A binder for this site on the Cellvibrio regulator of ribonuclease activity B domain-containing protein faced a mixed chemical problem: an exposed strand offering backbone hydrogen bonds, a hydrophobic helix face beside it, and a cluster of acidic side chains nearby.

Target sequence: MEFPNDDDGGLLQMLHEHGIDLTAPMDLEFGVHCPDEATALQIETALQAAGYKAHALYDEGDLEEGEVMTAENEESWPFWAVVVFINMVPEYHEIQRIQAHLNELAGPLGGKSDGWGAVIE

Starting nanobody (VHH) sequence: QGQLVESGGGLVQPGGSLRLSCADAGSGFEDDSLAWYRQAPGKERELVARIWSSGRTKYADFVKGRFTISRDNAKSTLYLQMNSLKPEDTAMYYCARFLRGGRILIEYWGQGTRVTVSA

A model of the two together, with the target as the first chain:
Amino acid sequence: MEFPNDDDGGLLQMLHEHGIDLTAPMDLEFGVHCPDEATALQIETALQAAGYKAHALYDEGDLEEGEVMTAENEESWPFWAVVVFINMVPEYHEIQRIQAHLNELAGPLGGKSDGWGAVIE
Amino acid sequence: QGQLVESGGGLVQPGGSLRLSCADAGSGFEDDSLAWYRQAPGKERELVARIWSSGRTKYADFVKGRFTISRDNAKSTLYLQMNSLKPEDTAMYYCARFLRGGRILIEYWGQGTRVTVSA
Repeated sequence: MEFPNDDDGGLLQMLHEHGIDLTAPMDLEFGVHCPDEATALQIETALQAAGYKAHALYDEGDLEEGEVMTAENEESWPFWAVVVFINMVPEYHEIQRIQAHLNELAGPLGGKSDGWGAVIE
Repeated sequence: QGQLVESGGGLVQPGGSLRLSCADAGSGFEDDSLAWYRQAPGKERELVARIWSSGRTKYADFVKGRFTISRDNAKSTLYLQMNSLKPEDTAMYYCARFLRGGRILIEYWGQGTRVTVSA
């Protein structure tokens, strides 16, 4: 199975290499990055109104006590987000369409679709 | 499956040491953050230690300098050196690998290796 040479295709390739059956439904999580709590709550409401299972959350990050935010530790920064939970076959074009739709709904409110993931056990 | 495989658990007396290993045959290991979690019966899974691709580490407060997390990217292997073990450390130990896909991560979890510290 070949995948497009972009971020979404790369994630699908990675799942495939780890033995995940990409022809079966799985639980995916789509992220919408939000600049603050107020925005996250507005976006949560908008996405729920559109029929998504959406929940605003605050990720406290992984900075240690006394550690300051820098470009080098950005992945550890705290952030607000809305996470969308979807059970679906992880098909490339559908993943693309969902992210575009989330951007369409969240963009005017200041949010941005910010990838997708899964928990694999 | 190209999954995480923990090893090194076992039965040990208080004050003893164990070294846990977690190997992954998948690609991209060097770019990921990795962690050890543990779960005692009837309790929620809790972070023990985390190590980022930069080499930065974080330890849970209960570790108090007794455990050391490390990674060998050439061997795609994560380690946990556990010293001065206590009965309270008895748990199933899981390794986790977190792949970047934006701010939402793909999380891979191993099946666990059991550590029993018995007086």

All structures and substitution effects described here were inferred from computational predictions, and none was measured. Residues are numbered sequentially along each chain, without an antibody numbering scheme.

In the starting design, the first lead, the binder's CDR3 ran along the target strand from Asp114 to Ile120, pairing backbone with backbone. Its Leu99 and Ile106 met the hydrophobic helix, while Arg50, Arg56 and Lys58 of CDR2 engaged the acidic loop carrying target Asp62 and Glu67.

## Variant 1: positions 57 and 107

Changing threonine 57 to valine and glutamate 107 to leucine gave a poorer predicted binder. Binder Thr57 had only grazed target Glu64, whereas Glu107 had formed backbone hydrogen bonds with target Ala118 and Ile120 and rested against Val119. The variant could not be placed reliably on the target, and neither substitution could be blamed alone.

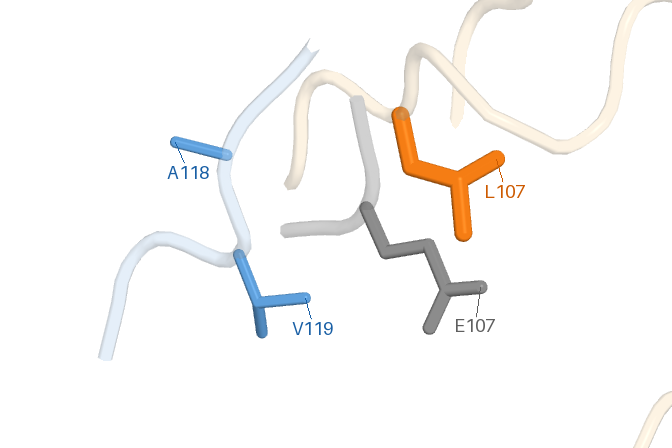
Glutamate 107 to leucine beside target Ala118 and Val119, with the old side chain gray, the new one orange and target residues blue. Throughout, dashed lines are the polar contacts of just the one model drawn; the text follows the consensus of the predictions, so the two can differ.

## Variant 2: position 102

With glycine 102 to arginine, predicted affinity decreased. This CDR3 glycine had made only glancing contact with target Asp114. No dependable binding geometry emerged, but the loop may have needed glycine's small size or backbone freedom.

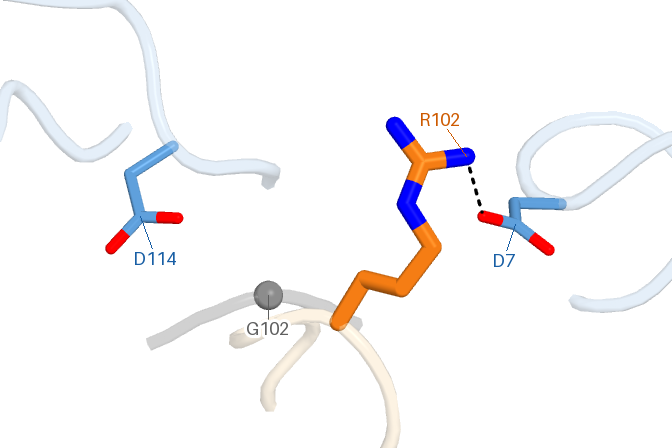
Glycine 102 to arginine, with target Asp7 and Asp114.

## Variant 3: position 26

Glycine 26 to asparagine, in CDR1, was predicted to be harmful. The glycine had scarcely reached target His18, and the variant's placement was uncertain, so the contacts did not explain the loss.

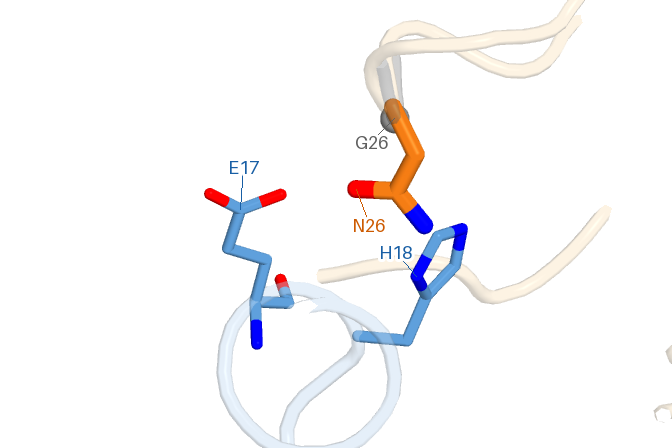
Glycine 26 to asparagine, overlaid on the lead's pose, with target Glu17 and His18.

## Variant 4: position 101

Computed binding went down on changing glycine 101 to arginine. The glycine's backbone had hydrogen-bonded to that of target Trp116. No reliable complex was obtained, possibly because a long, charged side chain fitted badly between the target's strand and helix.

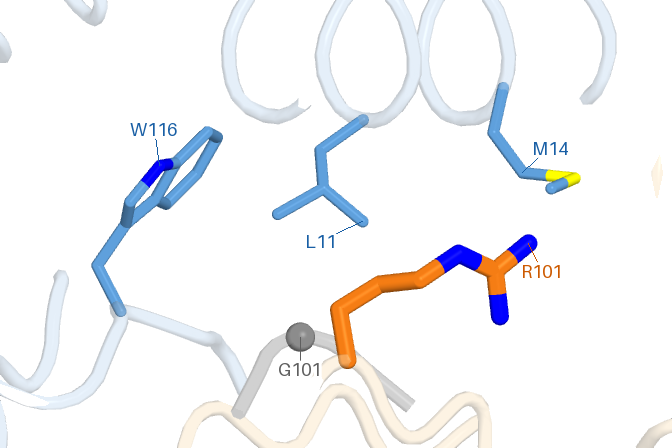
Glycine 101 to arginine, overlaid on the lead's pose, with target Leu11, Met14 and Trp116.

## Variant 5: position 101

Glycine 101 to methionine produced a poorer predicted binder. Its position on the target was unresolved, leaving the backbone bond to target Trp116 in doubt. Since methionine is neutral, bulk seemed a likelier problem than charge alone for both it and arginine.

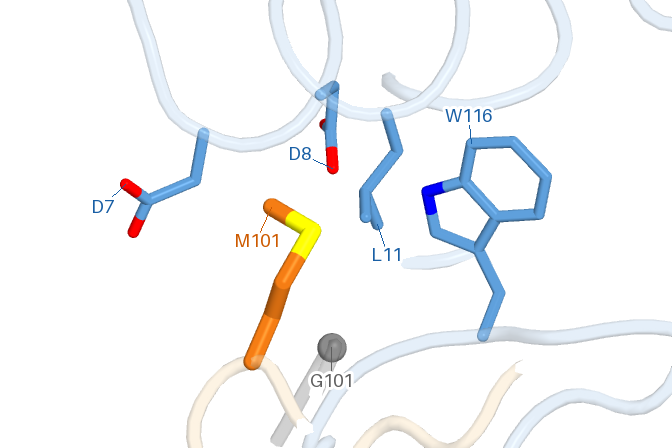
Glycine 101 to methionine, overlaid on the lead's pose, with target Asp7, Asp8, Leu11 and Trp116.

## Variant 6: positions 102 and 104

Combining glycine 102 to arginine with isoleucine 104 to tryptophan decreased predicted affinity. Binder Ile104 had nestled against target Glu29, Gly31, Gly115 and Trp116, where an indole might be too large. However, the variant had no trustworthy geometry, and Arg102 had already been unfavorable alone.

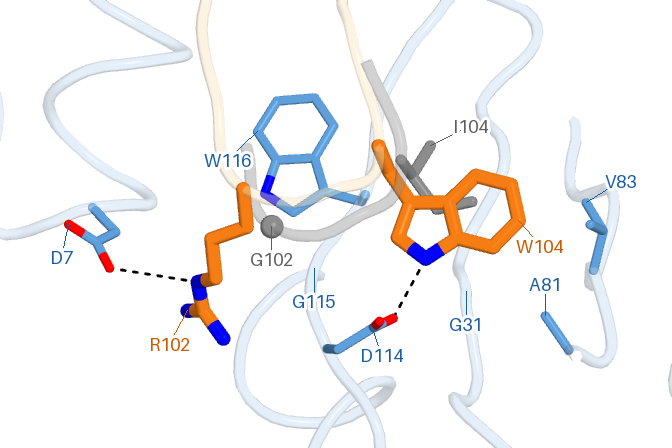
Isoleucine 104 to tryptophan and glycine 102 to arginine, with target residues including Gly31, Asp114, Gly115 and Trp116.

## Variant 7: positions 107 and 108

The variant carrying glutamate 107 to aspartate and tyrosine 108 to phenylalanine was expected to be a weaker binder. Binder Glu107 had paired with the target strand, and Tyr108 had lain against target His18 and Ile120. Shortening one side chain and removing the other's hydroxyl looked conservative, yet left no well-defined complex.

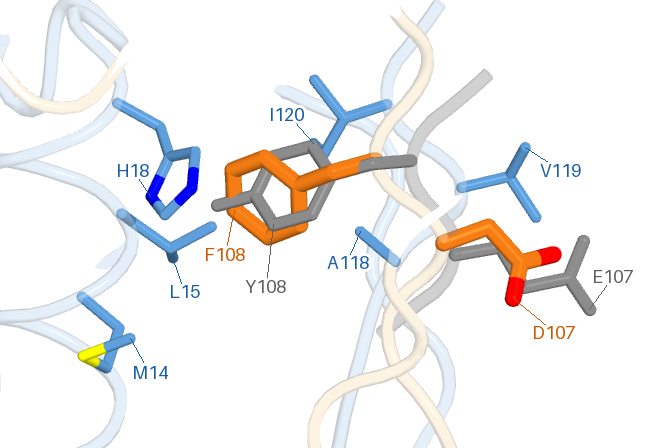
Tyrosine 108 to phenylalanine and glutamate 107 to aspartate, with target residues including Met14, His18, Val119 and Ile120.

## Variant 8: position 107

Glutamate 107 to valine lowered computed binding, and the variant could not be confidently positioned. Valine usually suits strands and could in principle keep the backbone bonds to target Ala118 and Ile120. Glutamate's combination of length and charge may therefore have mattered beside target Val119, consistent with the leucine and aspartate variants.

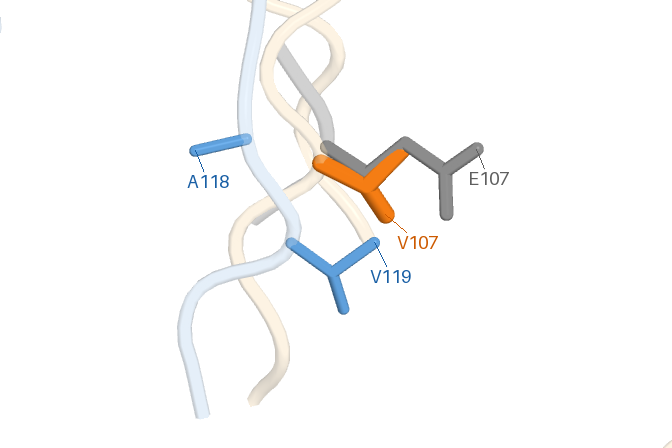
Glutamate 107 to valine, with target Ala118 and Val119.

## Variant 9: positions 52 and 102

Together, tryptophan 52 to asparagine and glycine 102 to tyrosine were predicted to be harmful, so the starting design remained the current lead. Binder Trp52 had laid its broad ring against target Asp62 and Glu75. With no credible new arrangement, the loss of that ring could not be separated from the loss of the glycine.

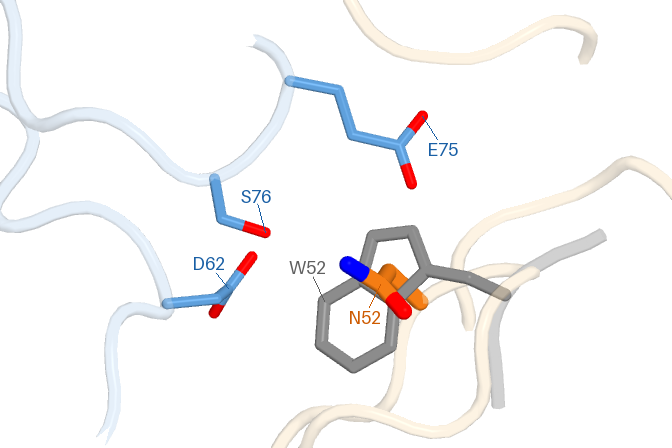
Tryptophan 52 to asparagine, with target Asp62, Glu75 and Ser76.

## Variant 10: positions 101 and 103

Changing glycine 101 to serine and arginine 103 to histidine gave a far better predicted binder, which became the current lead. Binder Ser101 still hydrogen-bonded to the backbone of target Trp116 and added contact with Leu11. Binder His103 retained the packing against target His33, Phe79 and Asp114 and gained hydrogen bonding to Asp114.

Salt bridges from binder Arg103 to target Glu74 and from binder Arg45 to target Glu121 disappeared. A closer fit along the strand apparently outweighed them, although neither substitution could be credited alone.

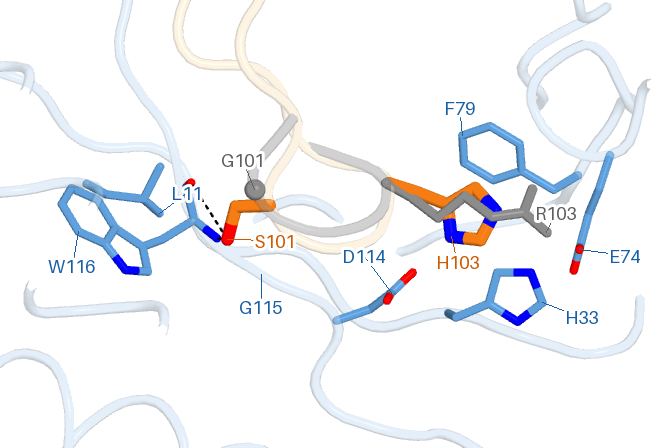
Arginine 103 to histidine and glycine 101 to serine, with target residues including Leu11, His33, Phe79, Asp114 and Trp116.

## Variant 11: position 99

With leucine 99 to isoleucine, predicted affinity increased, and the substitution was carried forward. In the current lead, leucine had touched target Leu11 and Met14; isoleucine touched only Met14. The contacts did not explain the gain, though branching nearer the backbone might have steadied CDR3.

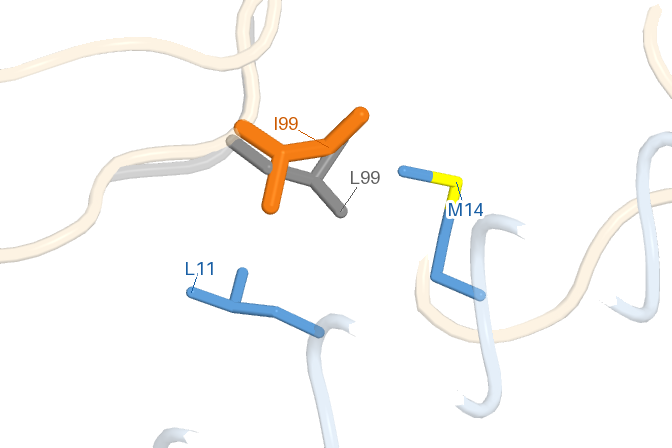
Leucine 99 to isoleucine, with target Leu11 and Met14.

## Variant 12: positions 100 and 103

Arginine 100 to lysine with histidine 103 to arginine lowered computed binding, and neither was kept. Binder Arg100 had formed salt bridges with target Glu74 and Glu75, whereas lysine reached only Glu75. Arg103 lacked histidine's contact with target His33 and its side-chain hydrogen bond to Asp114.

Binder Leu105 also lost its backbone bond to target Ala118, and Ile104 its contact with target Glu29, suggesting that the pair loosened CDR3 more widely.

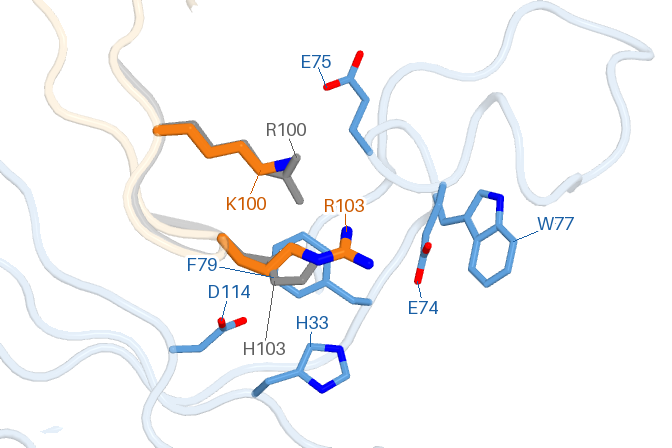
Histidine 103 to arginine and arginine 100 to lysine, with target residues including His33, Glu74, Glu75 and Asp114.

## Variant 13: position 105

Leucine 105 to serine was predicted to be helpful and joined the current lead. Both residues bonded to target Ala118 through the backbone, so a small polar side chain may have suited a position where leucine found nothing on the target to cover. Elsewhere, binder Tyr108 gained a hydrogen bond to the backbone of target Met14, while Arg100 lost its salt bridge to target Glu75 and Ile104 its contact with target Glu29.

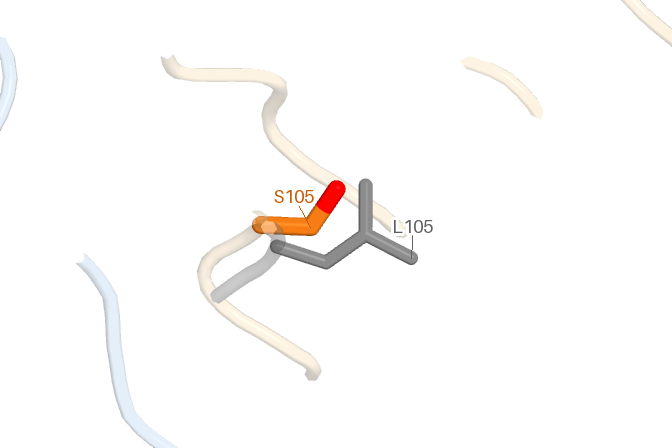
Leucine 105 to serine, with no target residue near enough to be drawn.

## Variant 14: position 101

The variant with serine 101 to aspartate was expected to be a much weaker binder and was set aside. Serine had fitted against target Leu11 and Gly115 and bonded to the Trp116 backbone; aspartate held no stable contact. The binder shifted, gaining contacts with target Asp7, Glu60 and Leu63 but losing hydrogen bonds to Glu17 and His18. A carboxylate was probably costly to bury in this confined part of an acidic target.

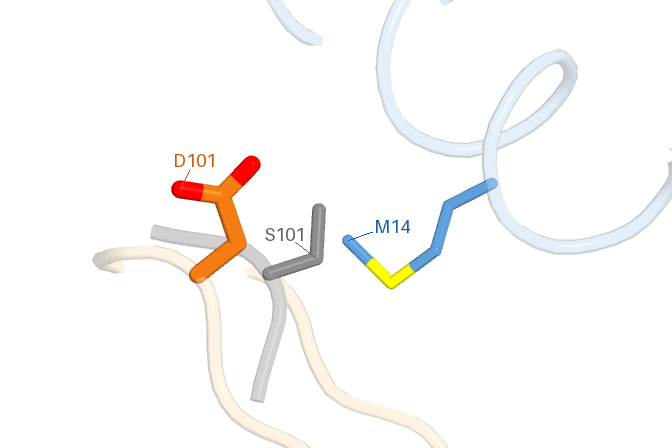
Serine 101 to aspartate, with the previous binder overlaid on the new pose and target Met14 drawn.

## Variant 15: position 100

Predicted affinity decreased with arginine 100 to histidine, and the current lead stood. Arginine had formed a salt bridge with target Glu74 and leaned against Glu75, while histidine merely brushed Leu11. Binder Trp52 also lost contact with target Glu75, and some hydrogen bonding to target Glu17 and His18 vanished. Shorter and mostly neutral, histidine seemed unable to engage the acidic patch.

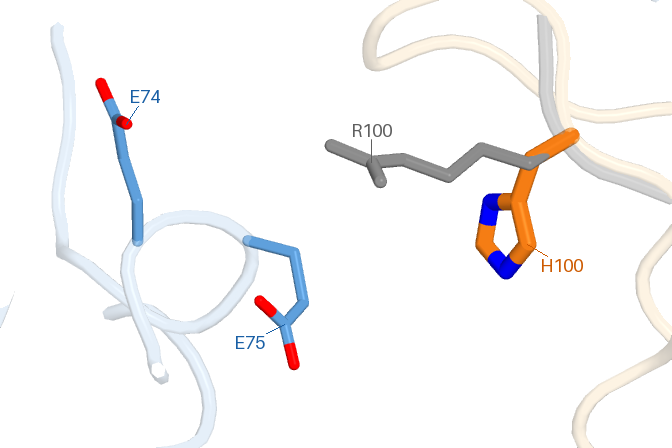
Arginine 100 to histidine, with target Glu74 and Glu75.

## Variant 16: position 97

Arginine 97 to threonine gave a far poorer predicted binder and was not retained. The arginine had only skimmed target Met14 and His18, and threonine made no lasting contact. Although binder Gln3 gained contact with target His18, binder Asp24, Ser27 and Arg100 lost polar interactions with target His18, Glu17 and Glu74, respectively. Arg97 may thus have supported the binding loops indirectly.

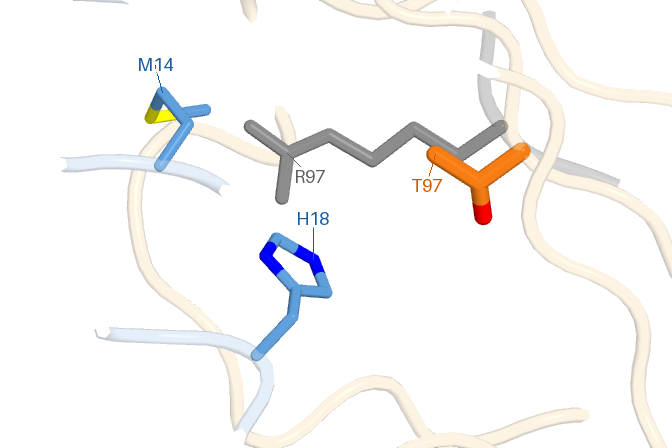
Arginine 97 to threonine, with target Met14 and His18.

## The resulting design

The best design overall was variant 13, a far better predicted binder than the start, with a confidently modelled interface. It combined leucine 99 to isoleucine, glycine 101 to serine, arginine 103 to histidine and leucine 105 to serine.

Final sequence: QGQLVESGGGLVQPGGSLRLSCADAGSGFEDDSLAWYRQAPGKERELVARIWSSGRTKYADFVKGRFTISRDNAKSTLYLQMNSLKPEDTAMYYCARFIRSGHISIEYWGQGTRVTVSA

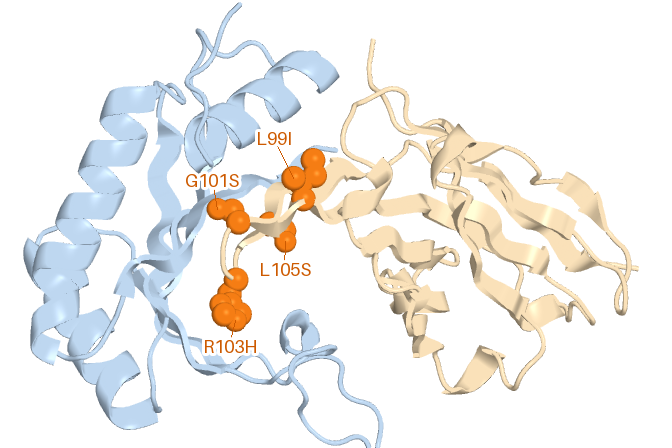
The whole final complex, with the target pale blue, the binder pale orange and side chains that differ from the start as orange spheres.

The predictions favored a CDR3 that paired with the target strand through the backbones of binder residues 103, 105, 107 and 109. They preferred small, neutral serine at 101 together with histidine at 103, serine at 105 and glutamate at 107. Hydrophobic contact came from binder Ile99, Ile104, Ile106 and Tyr108. Arg100 supplied a long cation for target Glu74, while binder Trp52 and the basic residues of CDR2 met the acidic loop.

The predictions disfavored long or acidic side chains at binder position 101, larger residues in place of Gly26 or Gly102, and the shorter replacements tried for Arg97 and Arg100. Sparse contact with the target did not mean that a position was free to change.